Substitutions in a minibinder against an Asanoa ferruginea restriction endonuclease

The binder covered a largely helical surface near the N-terminus of the target, a restriction endonuclease from Asanoa ferruginea, where nonpolar side chains lay among charged and polar ones. All structures and binding outcomes here were computed predictions, not measurements.

Target sequence: MAKPRIDDEAVRLLAHHPELLYTLSPRQFEEIVADILVRSGFNHVHLTPPSRDGGVDIYAKKDDLVGTSLYLVECKLWRPENPVGRPVLQKLYGVLADKRANKAVVVATTRFTKDAREWAADKPYQMALRDYDAVTTWLGQCLDEG

Starting binder, 74 residues: QKPKEISSAEAKKLLAALARRKRRIEIILYYDDSGNIVKVRIKTPDGEDEYAFKDPRDVSPDVIEAFIQLLFRQ

Predicted structure:
């Protein structure tokens, strides 16, 4: 089913208190990211079962005039002092190739290192990075779509 | 039916008690113009209660987190 089950009130509370993102479990963070994607108009959003096998947290499909695009989304609920580095991106890029997906997105509750940002910038059509500020913006935008 | 007045500390205890129950809980939050929670209506299979915060500006982050956790269960 393409509709994650996070109550609108939970999204509203997190949008007003984004620092409380750090109190979530990693699974809860994955759930909120999946919910944001559904609310943003992705046609099919699949939150994978909890797994250690290095798979992707979320598969999301978007249909437009020219076809269906498959997005791979990896979620990192990391503390603010721990920036996400290039190795996380490189691993996901390998999965992108293996799954023959269209785009990979890393969504984090922290920032990305300069090296990570530069690495992703060389792949502007295949990789996107979304840091803490982007996530808080997403939460606010979900309320405006109400 | 007047809402029962509660403090932030009383709300923390109430929400903790609700969290221990494995029952369906419907929570409706009411906000002022500044986004502070001013009132909550809680519905369970056994009935419903309505609570008004004594000082909405002083609702602690612990209480807000408790609401989020309960809402994730639904």
């Amino acid at each position: 089913m393409a509709k994650p089950r996070i109550d609108d009130e939970a999204v509203r509370l997190l949008a007003h208190h984004p620092e409380l993102l750090y109190t979530l479990s990693p699974r809860q963070f994955e759930e909120i990211v999946a919910d944001i994607l559904v609310r943003s108009g992705f046609n099919h959003v699949h939150l994978t079962p909890p797994s250690r096998d290095g798979g992707v947290d979320i598969y999301a499909k978007k249909d437009d005039l020219v076809g269906t695009s498959l997005y791979l989304v990896e979620c990192k609920l990391w503390r603010p002092e721990n920036p996400v580095g290039r190795p996380v991106l490189q691993k996901l890029y390998g999965v992108l190739a293996d799954k023959r997906a269209n785009k990979a997105v890393v969504v984090a509750t922290t920032r990305f290192t300069k090296d990570a940002r530069e690495w992703a910038a060389d792949k502007p059509y295949q990789m996107a990075l979304r840091d803490y500020d982007a996530v808080t913006t997403w939460l606010g935008q979900c309320l405006d779509e109400g | 039916q007047k809402p029962k007045e509660i403090s932030s500390a009383e709300a923390k205890k109430l929400l903790a008690a609700l969290a221990r129950r494995k029952r369906r809980i419907e929570i409706i939050l009411y906000y002022d113009d500044s986004g502070n929670i001013v009132k909550v209506r809680i519905k369970t299979p056994d009935g419903e209660d309505e609570y008004a915060f004594k000082d909405p500006r002083d609702v602690s982050p612990d209480v807000i987190e408790a609401f989020i956790q309960l809402l994730f269960r639904q």

Every substitution was made in the binder. Each variant was built on and compared with the template, the best design up to that point.

(1) The variant with lysine in place of Leu29 and leucine in place of Phe72 was, as modelled, a weaker binder. Leu29, on the second strand, had rested against target Leu13, and Phe72, on the second helix, against target Ile6, Leu24 and Gln28. No reliable complex emerged, so either the new charge or the smaller side chain could have been responsible.

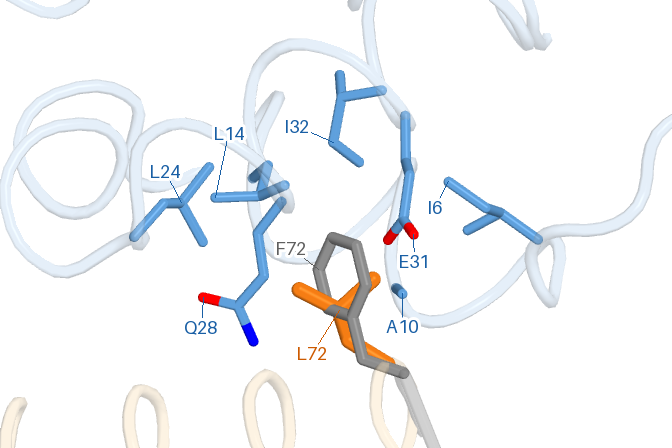
Leucine in place of Phe72 near target Ile6, Leu24 and Gln28, with the old side chain gray, the new one orange and target residues blue. Each close-up shows one of several predicted models, with close polar atoms joined by dashes; some don't hold up in repeat predictions, and the text doesn't count them.

(2) Glycine in place of Tyr31, with phenylalanine in place of Gln69, was dropped: predicted binding was far worse. Tyr31, on the second strand, had hydrogen-bonded to target Glu9 and lain against Arg12 and Leu13. Gln69, on the second helix, had hydrogen-bonded to target Gln28. Neither new residue could form those side-chain bonds, and the binder could not be placed with confidence.

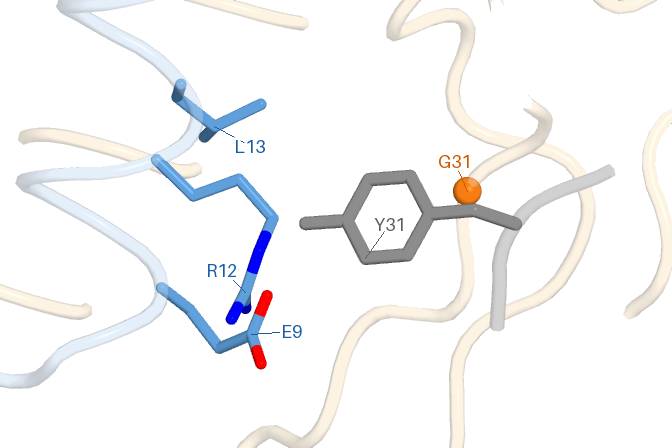
Glycine in place of Tyr31, beside target Glu9, Arg12 and Leu13.

(3) With leucine in place of Ile68 and asparagine in place of Arg73, both on the second helix, predicted affinity rose greatly, and this became the template. Leu68 kept the contacts with target Leu13, Leu14 and Leu20 and added Ala10 and Leu24, suggesting that branching farther from the backbone fitted this nonpolar patch better. Position 73 made no steady contact before or after, though its contribution was not tested separately.

Elsewhere, the backbones of binder Leu29 and Gly35 gained hydrogen bonds to target Glu9 and His17, respectively. Tyr31 reached target His16 but lost its bond to Glu9, and Leu71 moved off target Asp7.

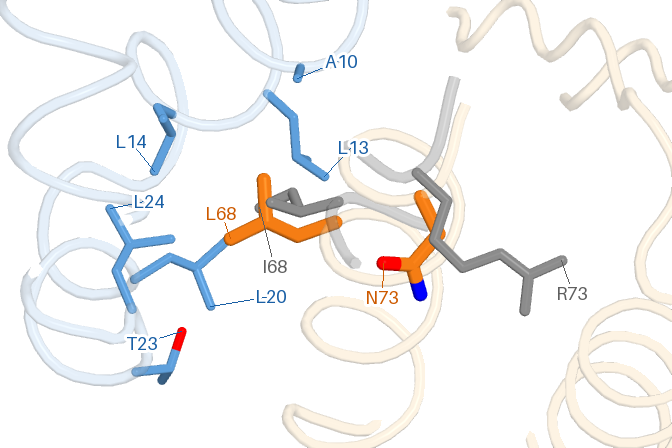
Leucine in place of Ile68 and asparagine in place of Arg73, with target Ala10, Leu13, Leu14, Leu20 and Leu24.

(4) The variant with lysine in place of both Leu29 and Gln74 appeared a far weaker binder in the model. Its position on the target was uncertain. Terminal Gln74 had only grazed target Asp7, so the likelier cause was a charge where Leu29 had covered target Leu13.

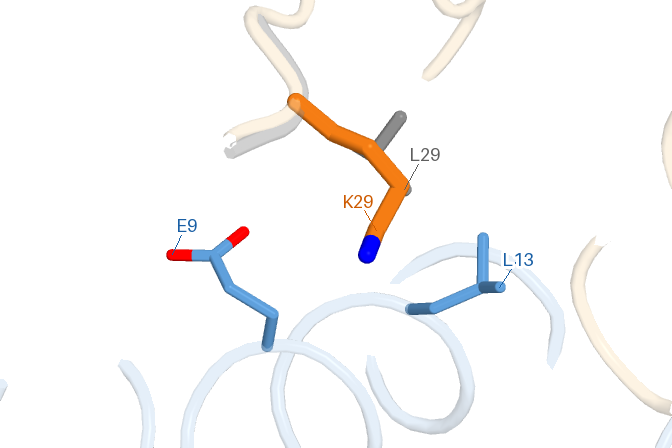
Lysine in place of Leu29, overlaid on the template's pose near target Glu9 and Leu13.

(5) Valine in place of Ile28, with proline in place of Leu71, was discarded, as computed binding was much poorer. Ile28, on the second strand, had just brushed target Glu9, whereas Leu71, on the second helix, had leaned on Glu9 and Ala10. No dependable pose was found. Proline lacks a backbone amide hydrogen and may have distorted the helix.

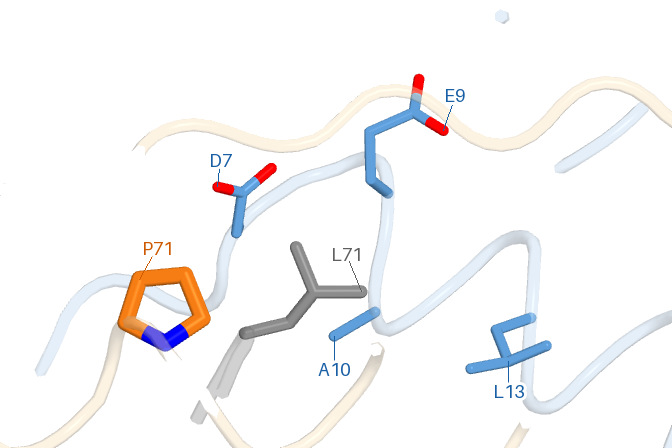
Proline in place of Leu71, overlaid on the template's pose near target Glu9 and Ala10.

(6) With phenylalanine in place of Ile28 and serine in place of Gly35, expected affinity fell sharply. Gly35, in a loop, had supplied the backbone hydrogen bond to target His17, while Ile28 had been marginal to the interface. Without a credible complex, the effects of a bulkier strand residue and a less flexible loop could not be distinguished.

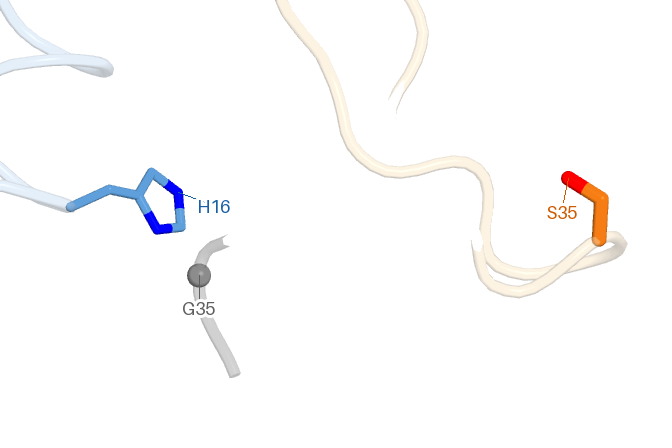
Serine in place of Gly35, overlaid on the template's pose near target His16.

(7) The variant with lysine in place of Leu29 and glutamine in place of Leu68 was modelled as a far weaker binder. Both leucines had touched target Leu13, and Leu68 had also covered the surrounding nonpolar patch. No convincing pose resulted, plausibly because polar groups are costly to bury against such a surface.

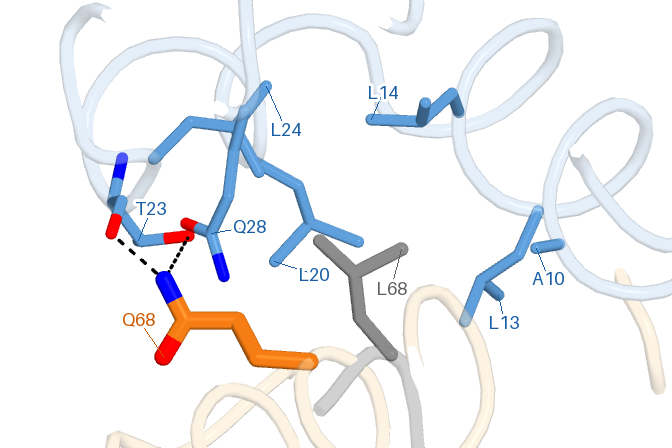
Glutamine in place of Leu68, among target Ala10, Leu13, Leu14, Leu20 and Leu24.

(8) Valine in place of Leu68, with tyrosine in place of Phe72, was rejected: it was predicted to bind far worse. Phe72 had lain against target Ile6, Ala10, Leu24 and Gln28. The complex was too uncertain to interpret, but valine has less reach than leucine, and tyrosine brought a hydroxyl to a mostly nonpolar site.

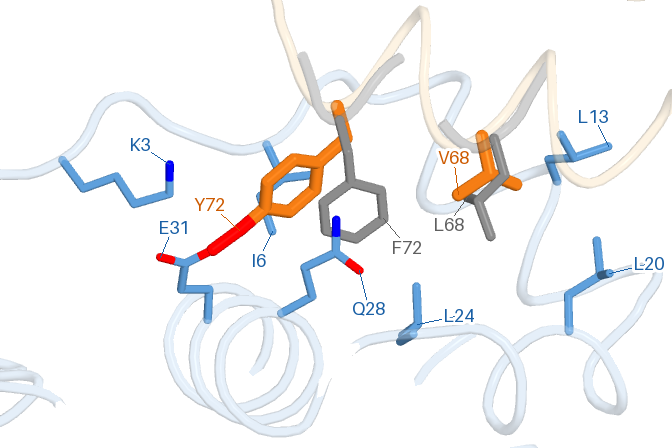
Tyrosine in place of Phe72 and valine in place of Leu68, with target Ile6, Leu13, Leu20, Leu24 and Gln28.

(9) With phenylalanine in place of Tyr31 and valine in place of Leu71, computed affinity was greatly lowered. Phe31 still met target Arg12, Leu13 and His16, and Val71 still met target Glu9 and Ala10. The contacts therefore did not explain the loss, although valine is smaller than leucine and less suited to a helix.

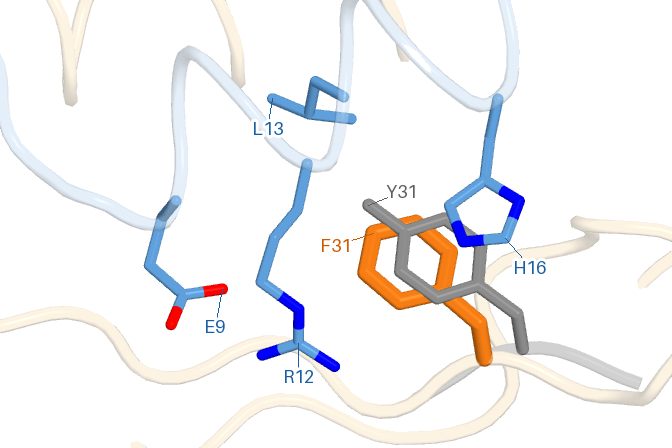
Phenylalanine in place of Tyr31, beside target Glu9, Arg12, Leu13 and His16.

(10) The variant with alanine in place of Glu65 and methionine in place of Phe72 was modelled as a stronger binder and became the template. On the second helix, Glu65 had pressed against target Thr23, whereas Ala65 only skimmed Thr23 and Leu20. Met72 retained target Ile6, Leu24 and Gln28 and exchanged Ala10 for Ile32. Its flexible chain may have fitted better than a rigid ring, or removing a charge beside the nonpolar patch may have helped.

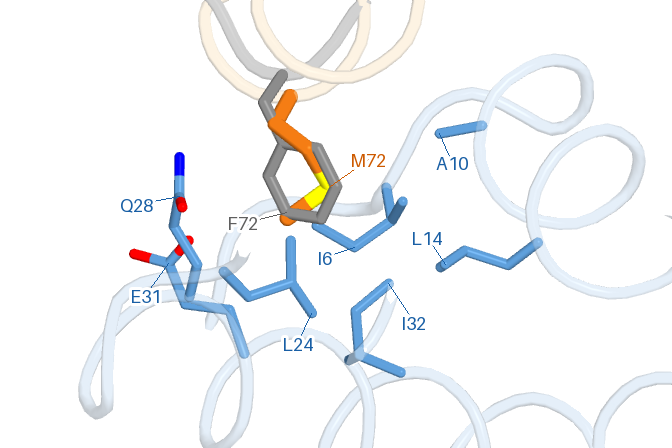
Methionine in place of Phe72, among target Ile6, Ala10, Leu24, Gln28 and Ile32.

(11) Aspartate in place of Tyr31, with leucine in place of Ile64, was set aside, with poorer predicted binding. Asp31 formed a salt bridge with target Arg12 but gave up the ring's packing on Arg12, Leu13 and His16. Leu64, on the second helix, met target His17 and Leu20 as isoleucine had, and binder Ala65 settled against target Thr23. The salt bridge apparently did not repay the lost packing.

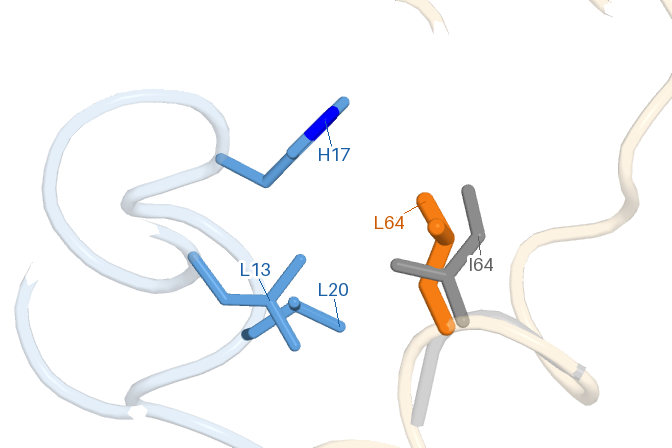
Leucine in place of Ile64, near target Leu13, His17 and Leu20.

(12) With arginine in place of Ile28 and asparagine in place of Leu71, expected affinity dropped steeply. Arg28 made a salt bridge with target Glu9, while Asn71 left Glu9 and kept only Ala10. Binder Tyr31 lost target Leu13, and Gly35 lost its bond to target His17. Again, a new charge pair came with lost contacts elsewhere.

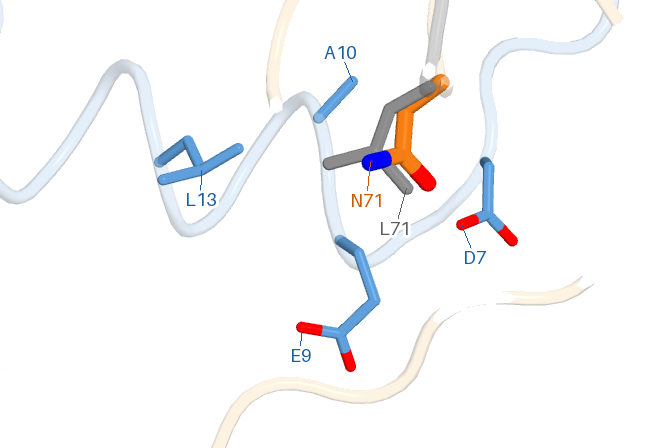
Asparagine in place of Leu71, near target Glu9 and Ala10.

(13) The variant with phenylalanine in place of Tyr31 and tyrosine in place of Phe67 seemed, as modelled, a weaker binder. Phe31 kept the same target partners, and position 67, on the second helix, stayed at the fringe of target Leu13. The contacts offered no explanation. Phe31 had also featured in variant 9, hinting that the tyrosine hydroxyl mattered, although it was never removed alone.

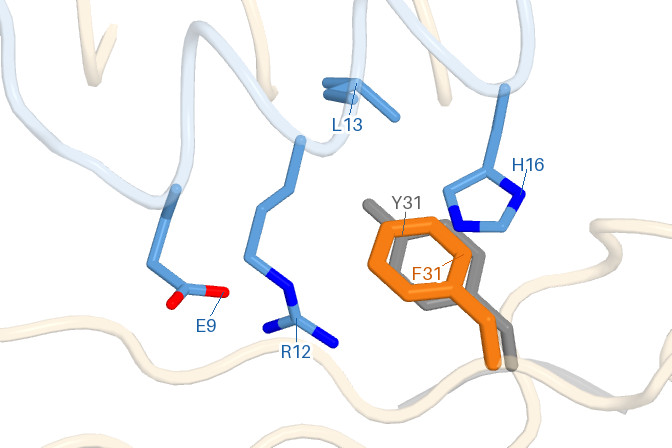
Phenylalanine in place of Tyr31, with target Arg12, Leu13 and His16.

(14) Phenylalanine in place of Leu71, with glutamine in place of Asn73, was dropped, as modelled binding was far worse. Phe71 added target Asp7 and Leu13 to Glu9 and Ala10, and Gln73 lost a faint contact with target Gln28. Meanwhile, binder Leu68 came off target Leu13, and Leu29 lost its backbone bond to target Glu9. The larger ring may have gained contacts by displacing its neighbours.

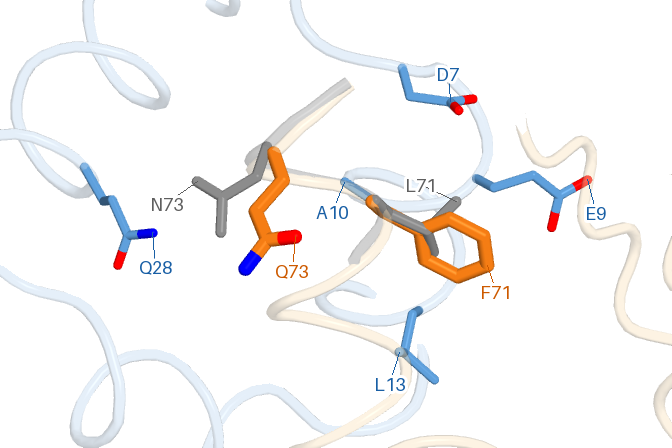
Phenylalanine in place of Leu71 and glutamine in place of Asn73, with target Asp7, Glu9, Ala10, Leu13 and Gln28.

(15) With histidine in place of Tyr31 and isoleucine in place of Leu68, predicted affinity was lowered. His31 hydrogen-bonded to target Glu9 and touched Arg12, but no longer covered Leu13 or His16. Ile68 lost target Ala10 and Leu24, and the backbone bonds from binder Leu29 and Gly35 disappeared, although Ala65 and Leu71 gained target Thr23 and Asp7, respectively. This largely reversed the changes in variant 3, supporting a preference for leucine at position 68.

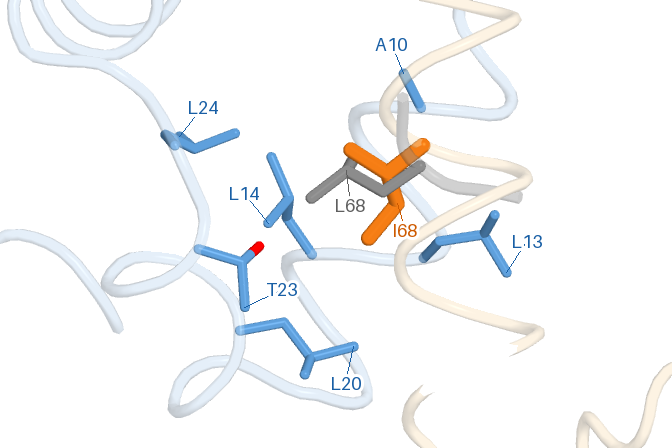
Isoleucine in place of Leu68, among target Ala10, Leu13, Leu14, Leu20 and Leu24.

(16) The variant with asparagine in place of Tyr31 and phenylalanine in place of Met72 was computed to be a much weaker binder. Asn31 lost target Arg12 and Leu13 and scarcely reached His16, while Phe72 lost target Ile32. Binder Ile37 closed on target Leu13, evidently without compensating. Since Phe72 had served in earlier templates, the missing ring at position 31 probably accounted for much of the loss.

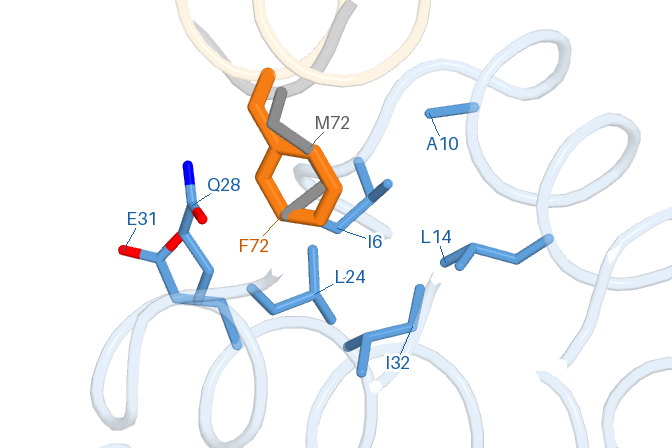
Phenylalanine in place of Met72, among target Ile6, Leu24, Gln28 and Ile32.

(17) Glutamate in place of Ile37, with aspartate in place of Asn73, was discarded: expected binding was far poorer. Ile37, in a loop, had grazed target Leu13, whereas Glu37 lay against target His17 and hydrogen-bonded to it. Asp73 stayed marginal to target Gln28, and binder Leu71 gained target Asp7. However, binder Gly35 lost its bond to His17, and both Tyr31 and Leu68 lost target Leu13, suggesting that the new polar contact came at the expense of the central packing.

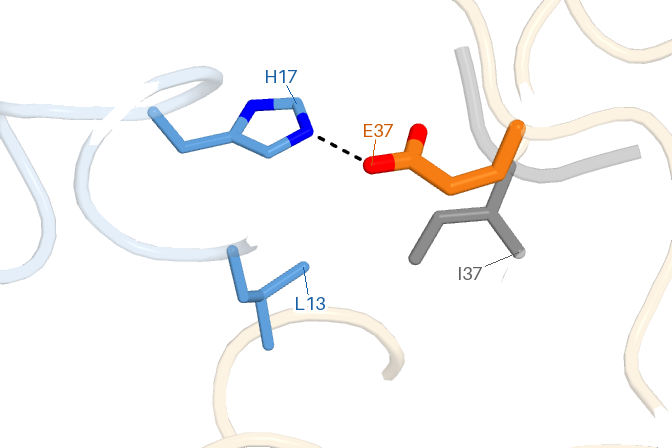
Glutamate in place of Ile37, near target Leu13 and His17.

(18) With valine in place of Ile28 and tyrosine in place of Gly35, predicted affinity was essentially unchanged, and the template was retained. Val28 remained peripheral to target Glu9. Tyr35 kept the backbone bond to target His17 and added packing on His16, with no evident benefit. That bond thus did not require glycine, and the tolerance of Val28 pointed to proline as the problem in variant 5.

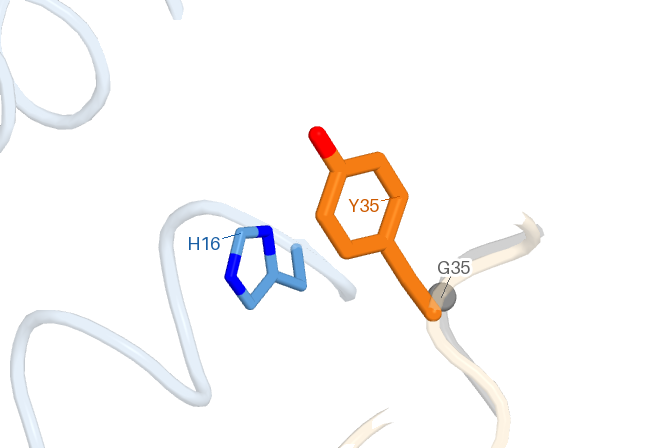
Tyrosine in place of Gly35, beside target His16.

The best design was variant 10, which carried Ala65, Leu68, Met72 and Asn73. Its interface was modelled with confidence, and it was predicted to bind far better than the starting design.

Final sequence: QKPKEISSAEAKKLLAALARRKRRIEIILYYDDSGNIVKVRIKTPDGEDEYAFKDPRDVSPDVIAAFLQLLMNQ

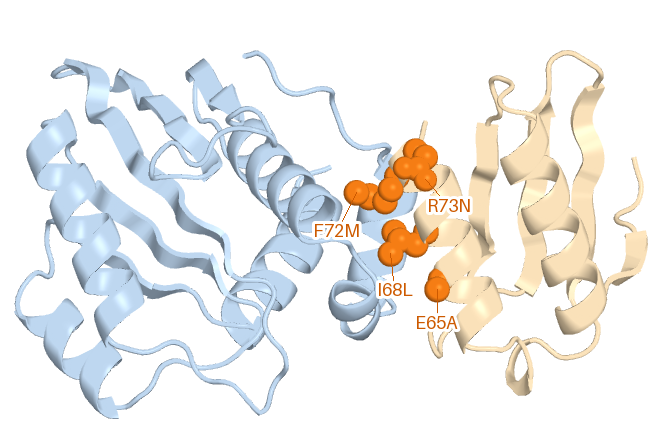
The final complex, with the target pale blue, the binder pale orange and side chains differing from the start as orange spheres.

Because substitutions came in pairs, individual preferences remained inferences. The predictions favored a nonpolar centre, with binder Leu68 spanning target Ala10, Leu13, Leu14, Leu20 and Leu24. Around it, they favored binder Leu29 on target Leu13, Ile64 on target His17 and Leu20, Leu71 on target Glu9 and Ala10, and flexible Met72, introduced together with a small Ala65, reaching target Ile6, Leu24, Gln28 and Ile32. Position 31 did best as tyrosine, lying across target Arg12, Leu13 and His16. Hydrogen bonds lined the edges, from the backbones of binder Leu29 and Gly35 to target Glu9 and His17, and from binder Gln69 to target Gln28.

The predictions argued against lysine at binder position 29, shorter, polar or beta-branched residues at 68, and every replacement tried at 31 and 71. They also disfavored salt bridges, hydrogen bonds or extra bulk gained at the cost of the existing packing on target Leu13.